# Variants of a minibinder against a BlaI/MecI/CopY family regulator

The starting design was a 92-residue helical minibinder, modelled against the helices of a BlaI/MecI/CopY family transcriptional regulator from Eubacteriales. All structures and effects on binding were computed, not measured.

Target: MGRIHLSDAEWEIMNCLWNKPNQKISEIVIALSEKKAWDKHTVITLLNRMEKKGAVAFERNGRAKEYYPLISQKETVKQETEQFFERVCQGSLRLMVNSFLSSKAVKKEDLDELYRMLDEAREGKE

Starting design: MSKDFKEFKEFAKGLTGESKERTAALINAFIQITKDDGDKNAVEGGQLLLKILETGNNSVSEVKKAKDKISDKENKRLFLELLVRVMMVLLQ

Folding the sequences together gives this model.
Amino acid sequence: MGRIHLSDAEWEIMNCLWNKPNQKISEIVIALSEKKAWDKHTVITLLNRMEKKGAVAFERNGRAKEYYPLISQKETVKQETEQFFERVCQGSLRLMVNSFLSSKAVKKEDLDELYRMLDEAREGKE
Amino acid sequence: MSKDFKEFKEFAKGLTGESKERTAALINAFIQITKDDGDKNAVEGGQLLLKILETGNNSVSEVKKAKDKISDKENKRLFLELLVRVMMVLLQ
Repeated sequence: MGRIHLSDAEWEIMNCLWNKPNQKISEIVIALSEKKAWDKHTVITLLNRMEKKGAVAFERNGRAKEYYPLISQKETVKQETEQFFERVCQGSLRLMVNSFLSSKAVKKEDLDELYRMLDEAREGKE
Repeated sequence: MSKDFKEFKEFAKGLTGESKERTAALINAFIQITKDDGDKNAVEGGQLLLKILETGNNSVSEVKKAKDKISDKENKRLFLELLVRVMMVLLQ
């Protein structure tokens, strides 16, 4: 099962389509206008990349393309979050937690508890 | 101690730049998903993560309480994994 990597820009479009599927490009531009000042060309470029990655597809209705998501929000959030967690675990959860001790006034008991909580997530995958 | 902090910061620089914006988006998606599933405790957990992300303030006891309230195994795991992502943003 392949994992799809989405850029920050692609995430914004995916969130738009998960909220309301089957949108024309112009509708996507309008839906994103409050957060992003993207023109239609930018949205088209991103949609083409996302289509090639298998994240979205479209149906033609006459001359207009109507885009919809091919990947589930729940599974994508799960995969994105797991992938990042796995990379941090390669560097050591203990080192990350100890870094908070250096930058925060945190008791050792609290630090050990934080580590146990995070390690619990790692063990749940095994 | 100071050595561990420097070592982890060098490792963290090697991770692709995970933005505060992307982290907030993931937490908001987690909140929506868990709200749709009716898992109120997971929703509250996600809201705590947003607060920590926005303020930079964290309390290990508050995090532990939020974790312990989430009974769904998958949602608890996602909460903890998202916490790691928040911590990485705060360490930058």

Binder helix 5 laid Val84, Met87 and Met88 on a hydrophobic target surface that included Phe84, Val88, Met96 and Phe100. Helix 1 covered target Leu95, helix 2 ran past target Trp11 and Gln73, and helix 4 met target Glu113 and Met117. Each step mutated the best design so far.

## Step 1: I33V/M87L

Binder Ile33 touched target Gln73, Lys74 and Val77, while Met87 touched target Met96, Phe100, Leu114 and Leu118. In the prediction, the change seemed to help, and both mutations were carried forward. Val33 lost target Val77 and Leu87 lost target Leu118, so the contacts did not explain the gain.

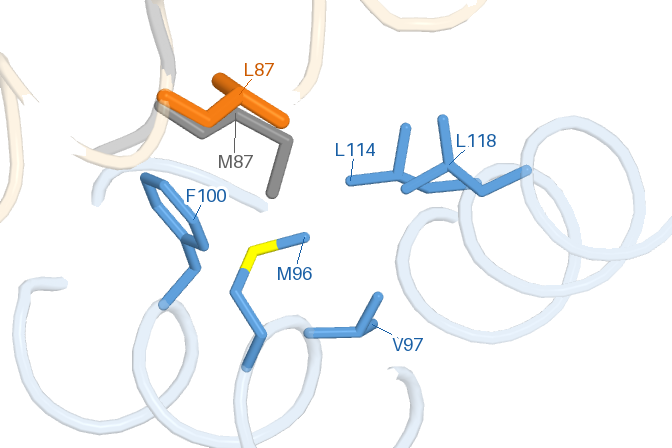
M87L, with the old side chain gray, the new one orange, and target residues including Met96, Phe100 and Leu114 blue. In every panel, a dashed line is a polar contact in that particular model; the description keeps to bonds found in a majority of the models.

## Step 2: L15Q/A25Y/V33A/L87W

Binder Leu15 rested on target Phe84 and Arg87, Ala25 grazed target Trp11 and Asn15, and Val33 and Leu87 sat as just described. In silico, the set lowered affinity sharply. Gln15 nearly left the interface, Tyr25 hydrogen-bonded to target Glu12, Ala33 lost target Gln73, and Trp87 traded target Met96 for Leu118. Poorer hydrophobic fit was a plausible cause.

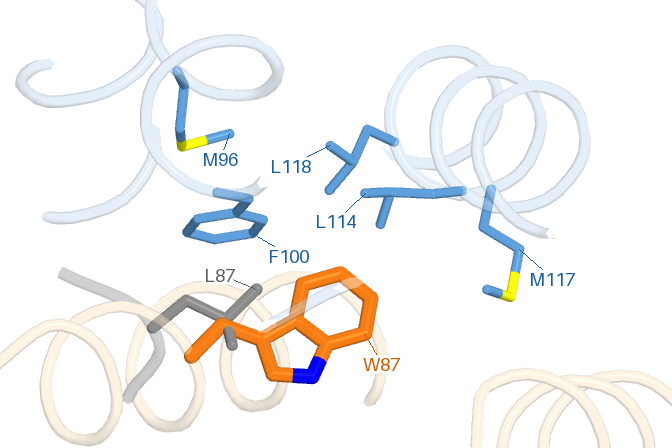
L87W among target Met96, Phe100, Leu114 and Leu118.

## Step 3: D4Q/E74F

Binder Asp4 brushed target Leu95, and Glu74 formed a salt bridge with target Lys78. The computed verdict: probable impairment. Gln4 settled against target Leu95, but Phe74 found no lasting partner, suggesting that the lost charge pair mattered.

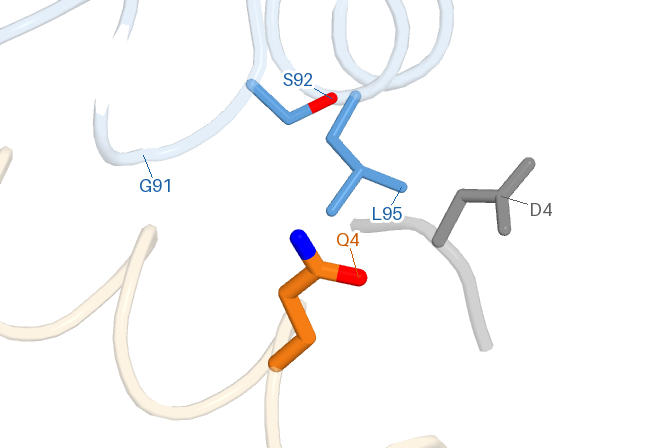
D4Q near target Leu95, with the old binder laid onto the new pose.

## Step 4: F5Q/K64N/K73H/R85Y

Binder Lys64 touched target Glu113 and Met117, and Arg85 paired with target Glu80 while lying on its Phe84. Binder Phe5 and Lys73 had no stable contacts. The set was expected to weaken the complex greatly. No reliable pose emerged, so the missing arginine salt bridge remained only a suspect.

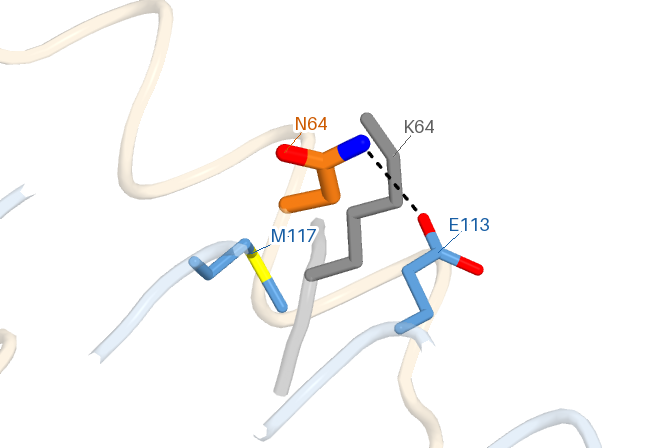
K64N beside target Glu113 and Met117.

## Step 5: D37N/K64M

Binder Asp37 made a salt bridge with target Lys74, and Lys64 lay along target Glu113 and Met117. The change seemed to hurt predicted binding badly. Met64 added target Leu114, neutral Asn37 scarcely reached target Lys74, and binder Lys67 lost its bridge to target Glu120. Weaker charge pairing probably contributed.

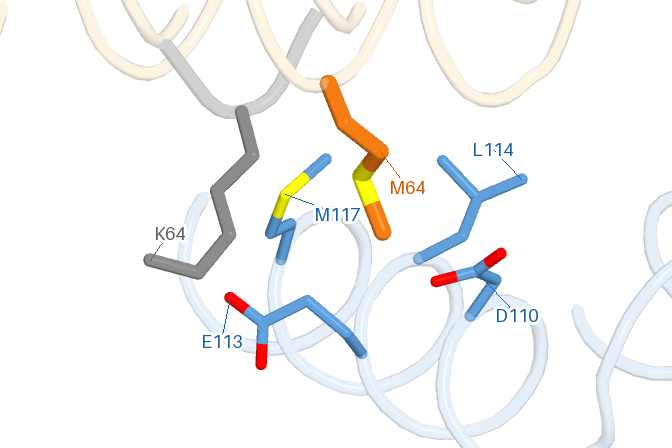
K64M near target Glu113, Leu114 and Met117.

## Step 6: N58L/L78Q

Binder Asn58 had no regular partner, and Leu78 touched target Lys78 and Thr81. In silico, affinity hardly changed. Leu58 skimmed target Phe100, Val106 and Leu114. Gln78 lost target Thr81, but binder Glu81 gained a hydrogen bond to it, perhaps compensating.

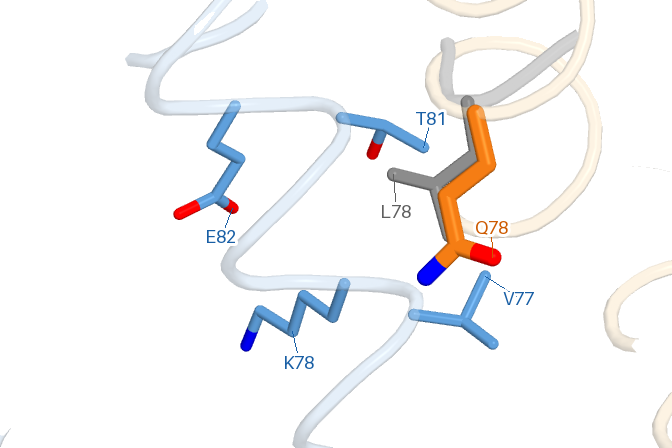
L78Q beside target Lys78 and Thr81.

## Step 7: L15Y/T16G

Binder Leu15 lay on target Phe84 and Arg87, while Thr16 made no lasting contact. The prediction was a probable impairment. Tyr15 kept both partners and Gly16 gained none. The contacts gave no explanation, though glycine may have loosened the loop.

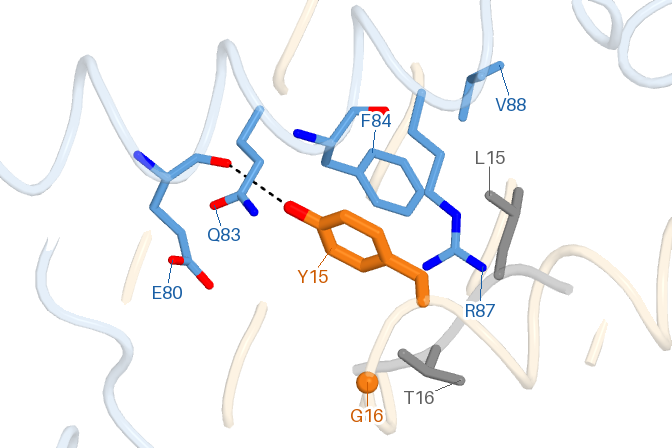
L15Y/T16G near target Phe84, Arg87 and Val88.

## Step 8: L15M/A29S/K64M/E81M

Binder Leu15 and Lys64 sat as before, Ala29 touched target Gln73, and Glu81 touched target Phe85 and the like-charged Glu82. The set was expected to leave the complex about as stable, and was not kept. Met15 added target Val88, Ser29 hydrogen-bonded to target Asn15 and Gln73, and Met81 added target Thr81. Met64 disengaged and binder Lys67 again lost its bridge, possibly offsetting those gains. Tolerance of K64M here pointed toward D37N as the larger problem in step 5.

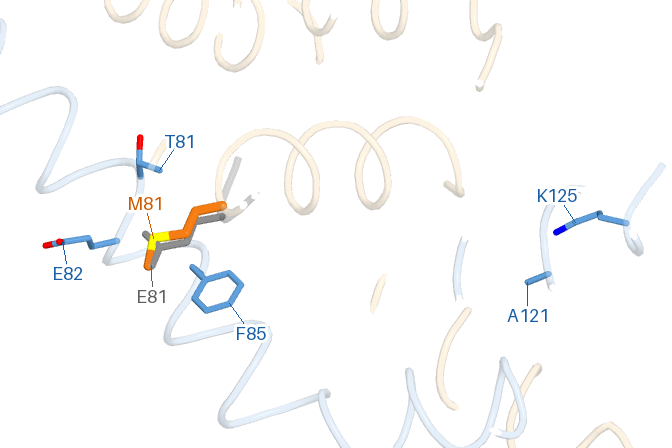
E81M beside target Thr81, Glu82 and Phe85.

## Step 9: F8T/L15D/V60K/L80F

Binder Phe8 covered target Leu95 and Met96, and Leu15 covered target Phe84 and Arg87. Val60 met target Asp110 and Glu113, and Leu80 met target Met117 and Ala121. The change seemed to hurt modelled binding severely. The binder could not be placed reliably, plausibly because three hydrophobic contact residues had turned polar or charged.

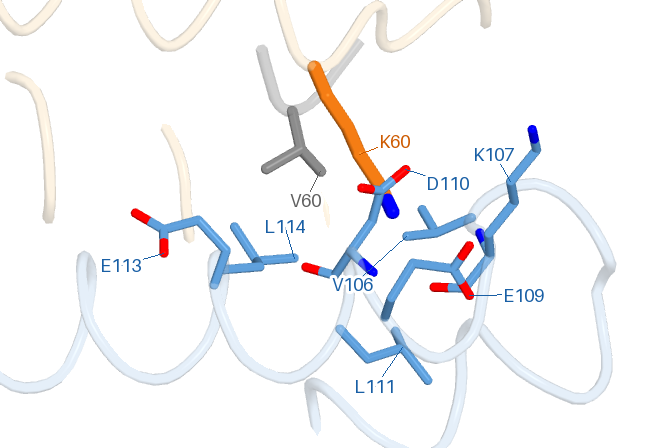
V60K near target Asp110 and Glu113, with the variant laid onto the earlier design's pose.

## Step 10: L15R/L78Y/R85V/M88F

Binder Leu15, Arg85 and Met88 shared target Phe84, and Leu78 touched target Lys78 and Thr81. In silico, affinity fell steeply. Tyr78 added target Val77, but Arg15 made only a backbone hydrogen bond to target Arg87, Val85 lost the bridge to target Glu80, and Phe88 lost target Met96. The cluster around target Phe84 had probably suffered.

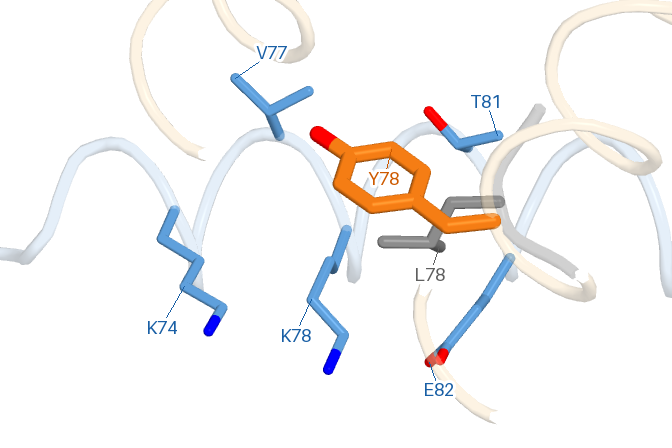
L78Y beside target Val77, Lys78 and Thr81.

## Step 11: L26V/L87M

Binder Leu26 touched target Trp11, Val77 and Glu80, and Leu87 touched target Met96, Phe100 and Leu114. The computed verdict: probable improvement. This became the best design so far, differing from the start by L26V/I33V. Val26 lost target Val77 and Met87 lost target Met96, but binder Gln32 reached target Gln73, and the backbone of binder Ala25 hydrogen-bonded to target Asn15. The smaller valine may have let helix 2 settle differently.

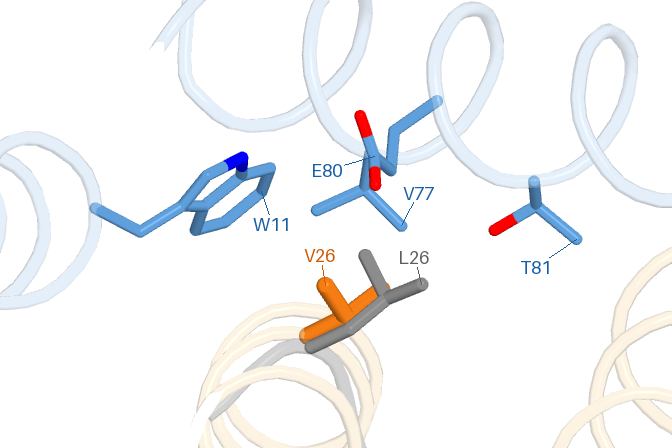
L26V among target Trp11, Val77 and Glu80.

## Step 12: E21D/R77F

Binder Glu21 paired with target Lys36, and Arg77 paired with target Glu82, close to target Lys78 and Lys125. The mutations were expected to weaken the complex. Asp21 kept its salt bridge, whereas Phe77 lay on target Ala121, Arg122 and Lys125. That packing apparently did not replace the arginine's charge pair.

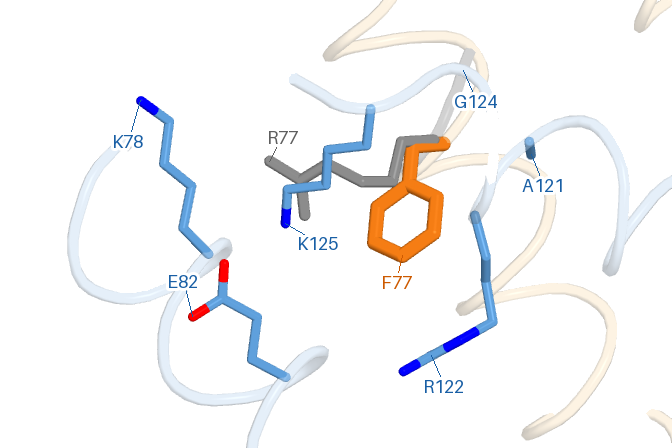
R77F near target Glu82, Ala121, Arg122 and Lys125.

## Step 13: K64Y/V84M

Binder Lys64 touched target Glu113 and Met117, and Val84 nestled among target Phe85, Val88, Met96 and Leu118. In the prediction, the change seemed to hurt. Tyr64 kept both partners, Met84 traded target Val88 for Phe100, and binder Val63, Leu83 and Leu91 lost contacts. The extra bulk may have pushed the surfaces apart.

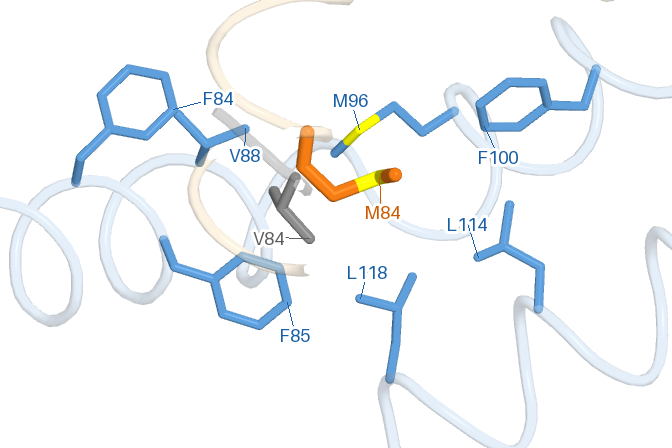
V84M among target Phe85, Val88, Met96 and Phe100.

## Step 14: E18Q/K73E

Binder Glu18 touched target Phe84 and bridged to target Arg87, but lay near the target's like-charged Glu80. Binder Lys73 had no steady partner. In silico, affinity stayed about level, and neither mutation was kept. Glu73 remained unengaged, Gln18 retained target Phe84, and binder Thr16 hydrogen-bonded to target Arg87, perhaps replacing the bridge.

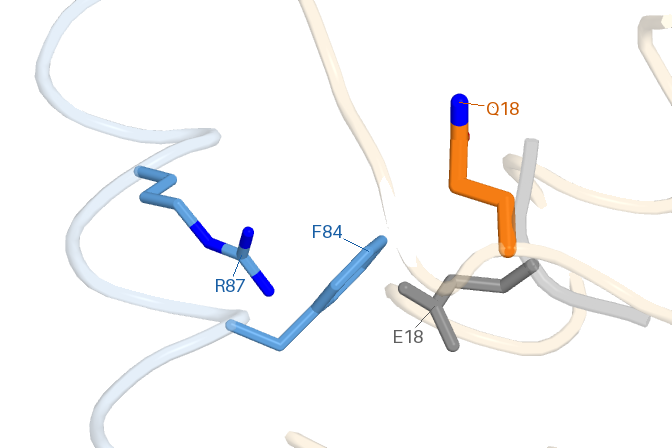
E18Q beside target Phe84 and Arg87.

## Step 15: A29W/K64Y/L83M/R85Y

Binder Ala29 touched target Gln73, Lys64 target Glu113 and Met117, Leu83 target Leu118, and Arg85 target Glu80 and Phe84. The prediction was a probable impairment, and a large one. Without a trustworthy pose, crowding by tryptophan and loss of the arginine salt bridge were only candidate causes.

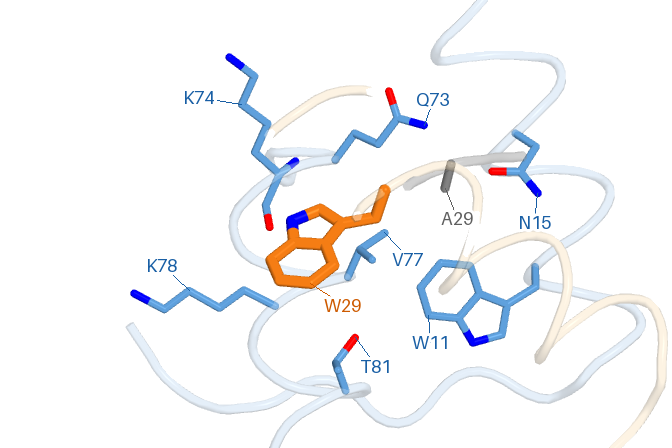
A29W near target Trp11, Asn15, Gln73 and Val77.

## Step 16: L78Q/M87L

Binder Leu78 touched target Lys78 and Thr81, and Met87 touched target Phe100 and Leu114. The pair was expected to weaken the complex. Gln78 again ceded target Thr81 to binder Glu81, Leu87 kept both partners, and binder Leu83 lost target Leu118. Each mutation had been tolerated earlier, so their effects probably depended on the surrounding sequence.

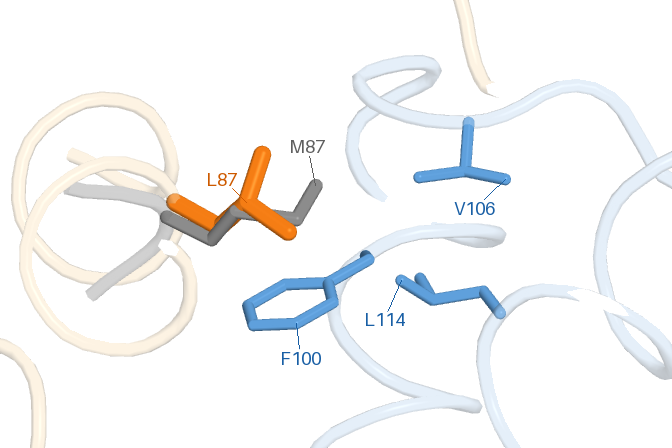
M87L near target Phe100, Val106 and Leu114.

## Step 17: S2N/V60H

Binder Ser2 hydrogen-bonded to target Ser102, and Val60 rested on target Asp110 and Glu113. The change seemed to hurt predicted binding greatly, and the pose became uncertain. Histidine may have fitted the valine's site poorly, though S2N could not be cleared.

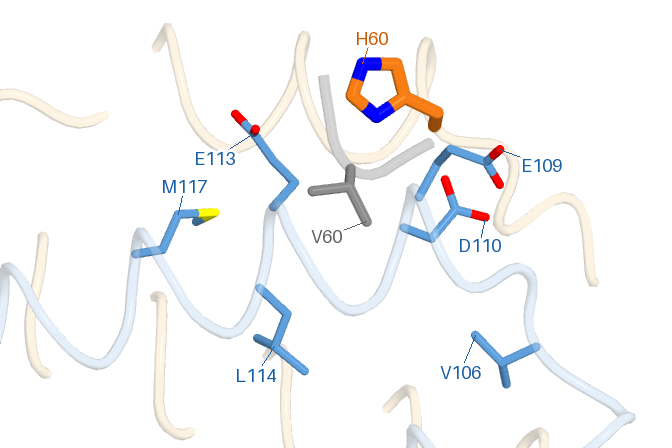
V60H near target Asp110, Glu113 and Leu114.

## Step 18: E81S/L82Q

Binder Glu81 leaned on target Phe85, and Leu82 on target Thr81. In silico, affinity dropped sharply, leaving no dependable pose. Shortening one side chain and making its neighbor polar may have undermined the packing of helix 5.

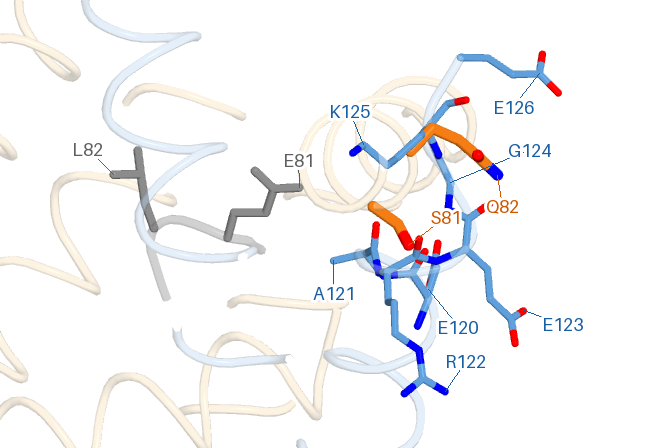
E81S/L82Q laid onto the earlier design's pose, with target Glu120 through Glu126 drawn.

## Step 19: F11N/T16P/E18L/N58L

Binder Phe11 touched target Gln90 and Gly91, Thr16 had no stable contact, Glu18 sat among target Glu80, Phe84 and Arg87, and Asn58 hydrogen-bonded to the backbone of target Ala105. The computed verdict: probable improvement, and all four were kept. On the target, Gly91 now met Asn11, Arg87 met Pro16, Phe84 met Leu18, and Phe100 just grazed Leu58. Binder Phe8 also gained target Val88. A stiffer, more hydrophobic loop may have helped, but no mutation was isolated.

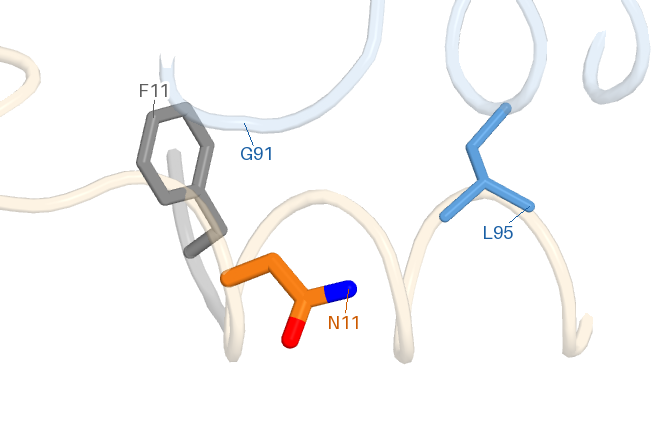
F11N near target Gly91 and Leu95, with the old binder laid onto the new pose.

## The best design

The step 19 variant, F11N/T16P/E18L/L26V/I33V/N58L relative to the start, ranked highest. It was predicted to be far better than the starting design, with a confidently modelled interface.

Final design: MSKDFKEFKENAKGLPGLSKERTAAVINAFIQVTKDDGDKNAVEGGQLLLKILETGNLSVSEVKKAKDKISDKENKRLFLELLVRVMMVLLQ

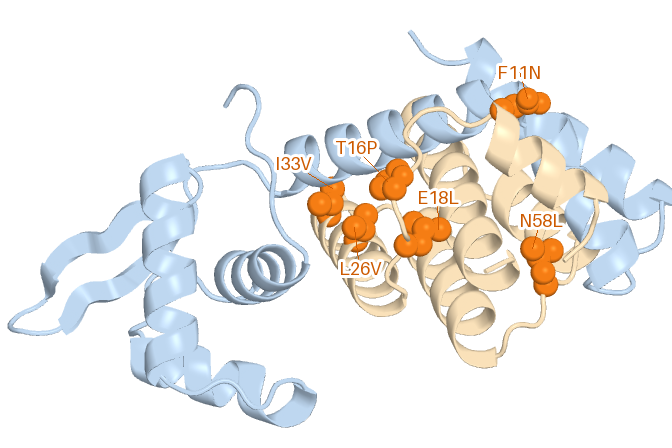
The whole final complex, with the target pale blue, the binder pale orange, and side chains that differ from the start as orange spheres.

## What this target wants

The predictions favored a hydrophobic center: binder Phe8 on target Leu95 and Met96, and binder Val84, Met87, Met88 and Leu91 across the surface around target Phe84, Val88, Met96 and Phe100. Leucine or methionine suited binder positions 15 and 87, depending on context. Valines at 26 and 33, proline at 16 and leucine at 18 all accompanied gains.

Around that center, the favored designs kept complementary charges: binder Arg22 with target Asp8 and Glu80, Arg85 with target Glu80, Asp37 with target Lys74, Glu74 with target Lys78, and, in the final design, Arg77 with target Glu82.

The predictions disfavored variants that removed the charge at binder positions 37, 74, 77 or 85, put polar or charged residues at 8, 15 or 82, enlarged Val60 or Val84, or placed tryptophan at 29 or 87. Because every step combined mutations, each of these preferences remained an inference.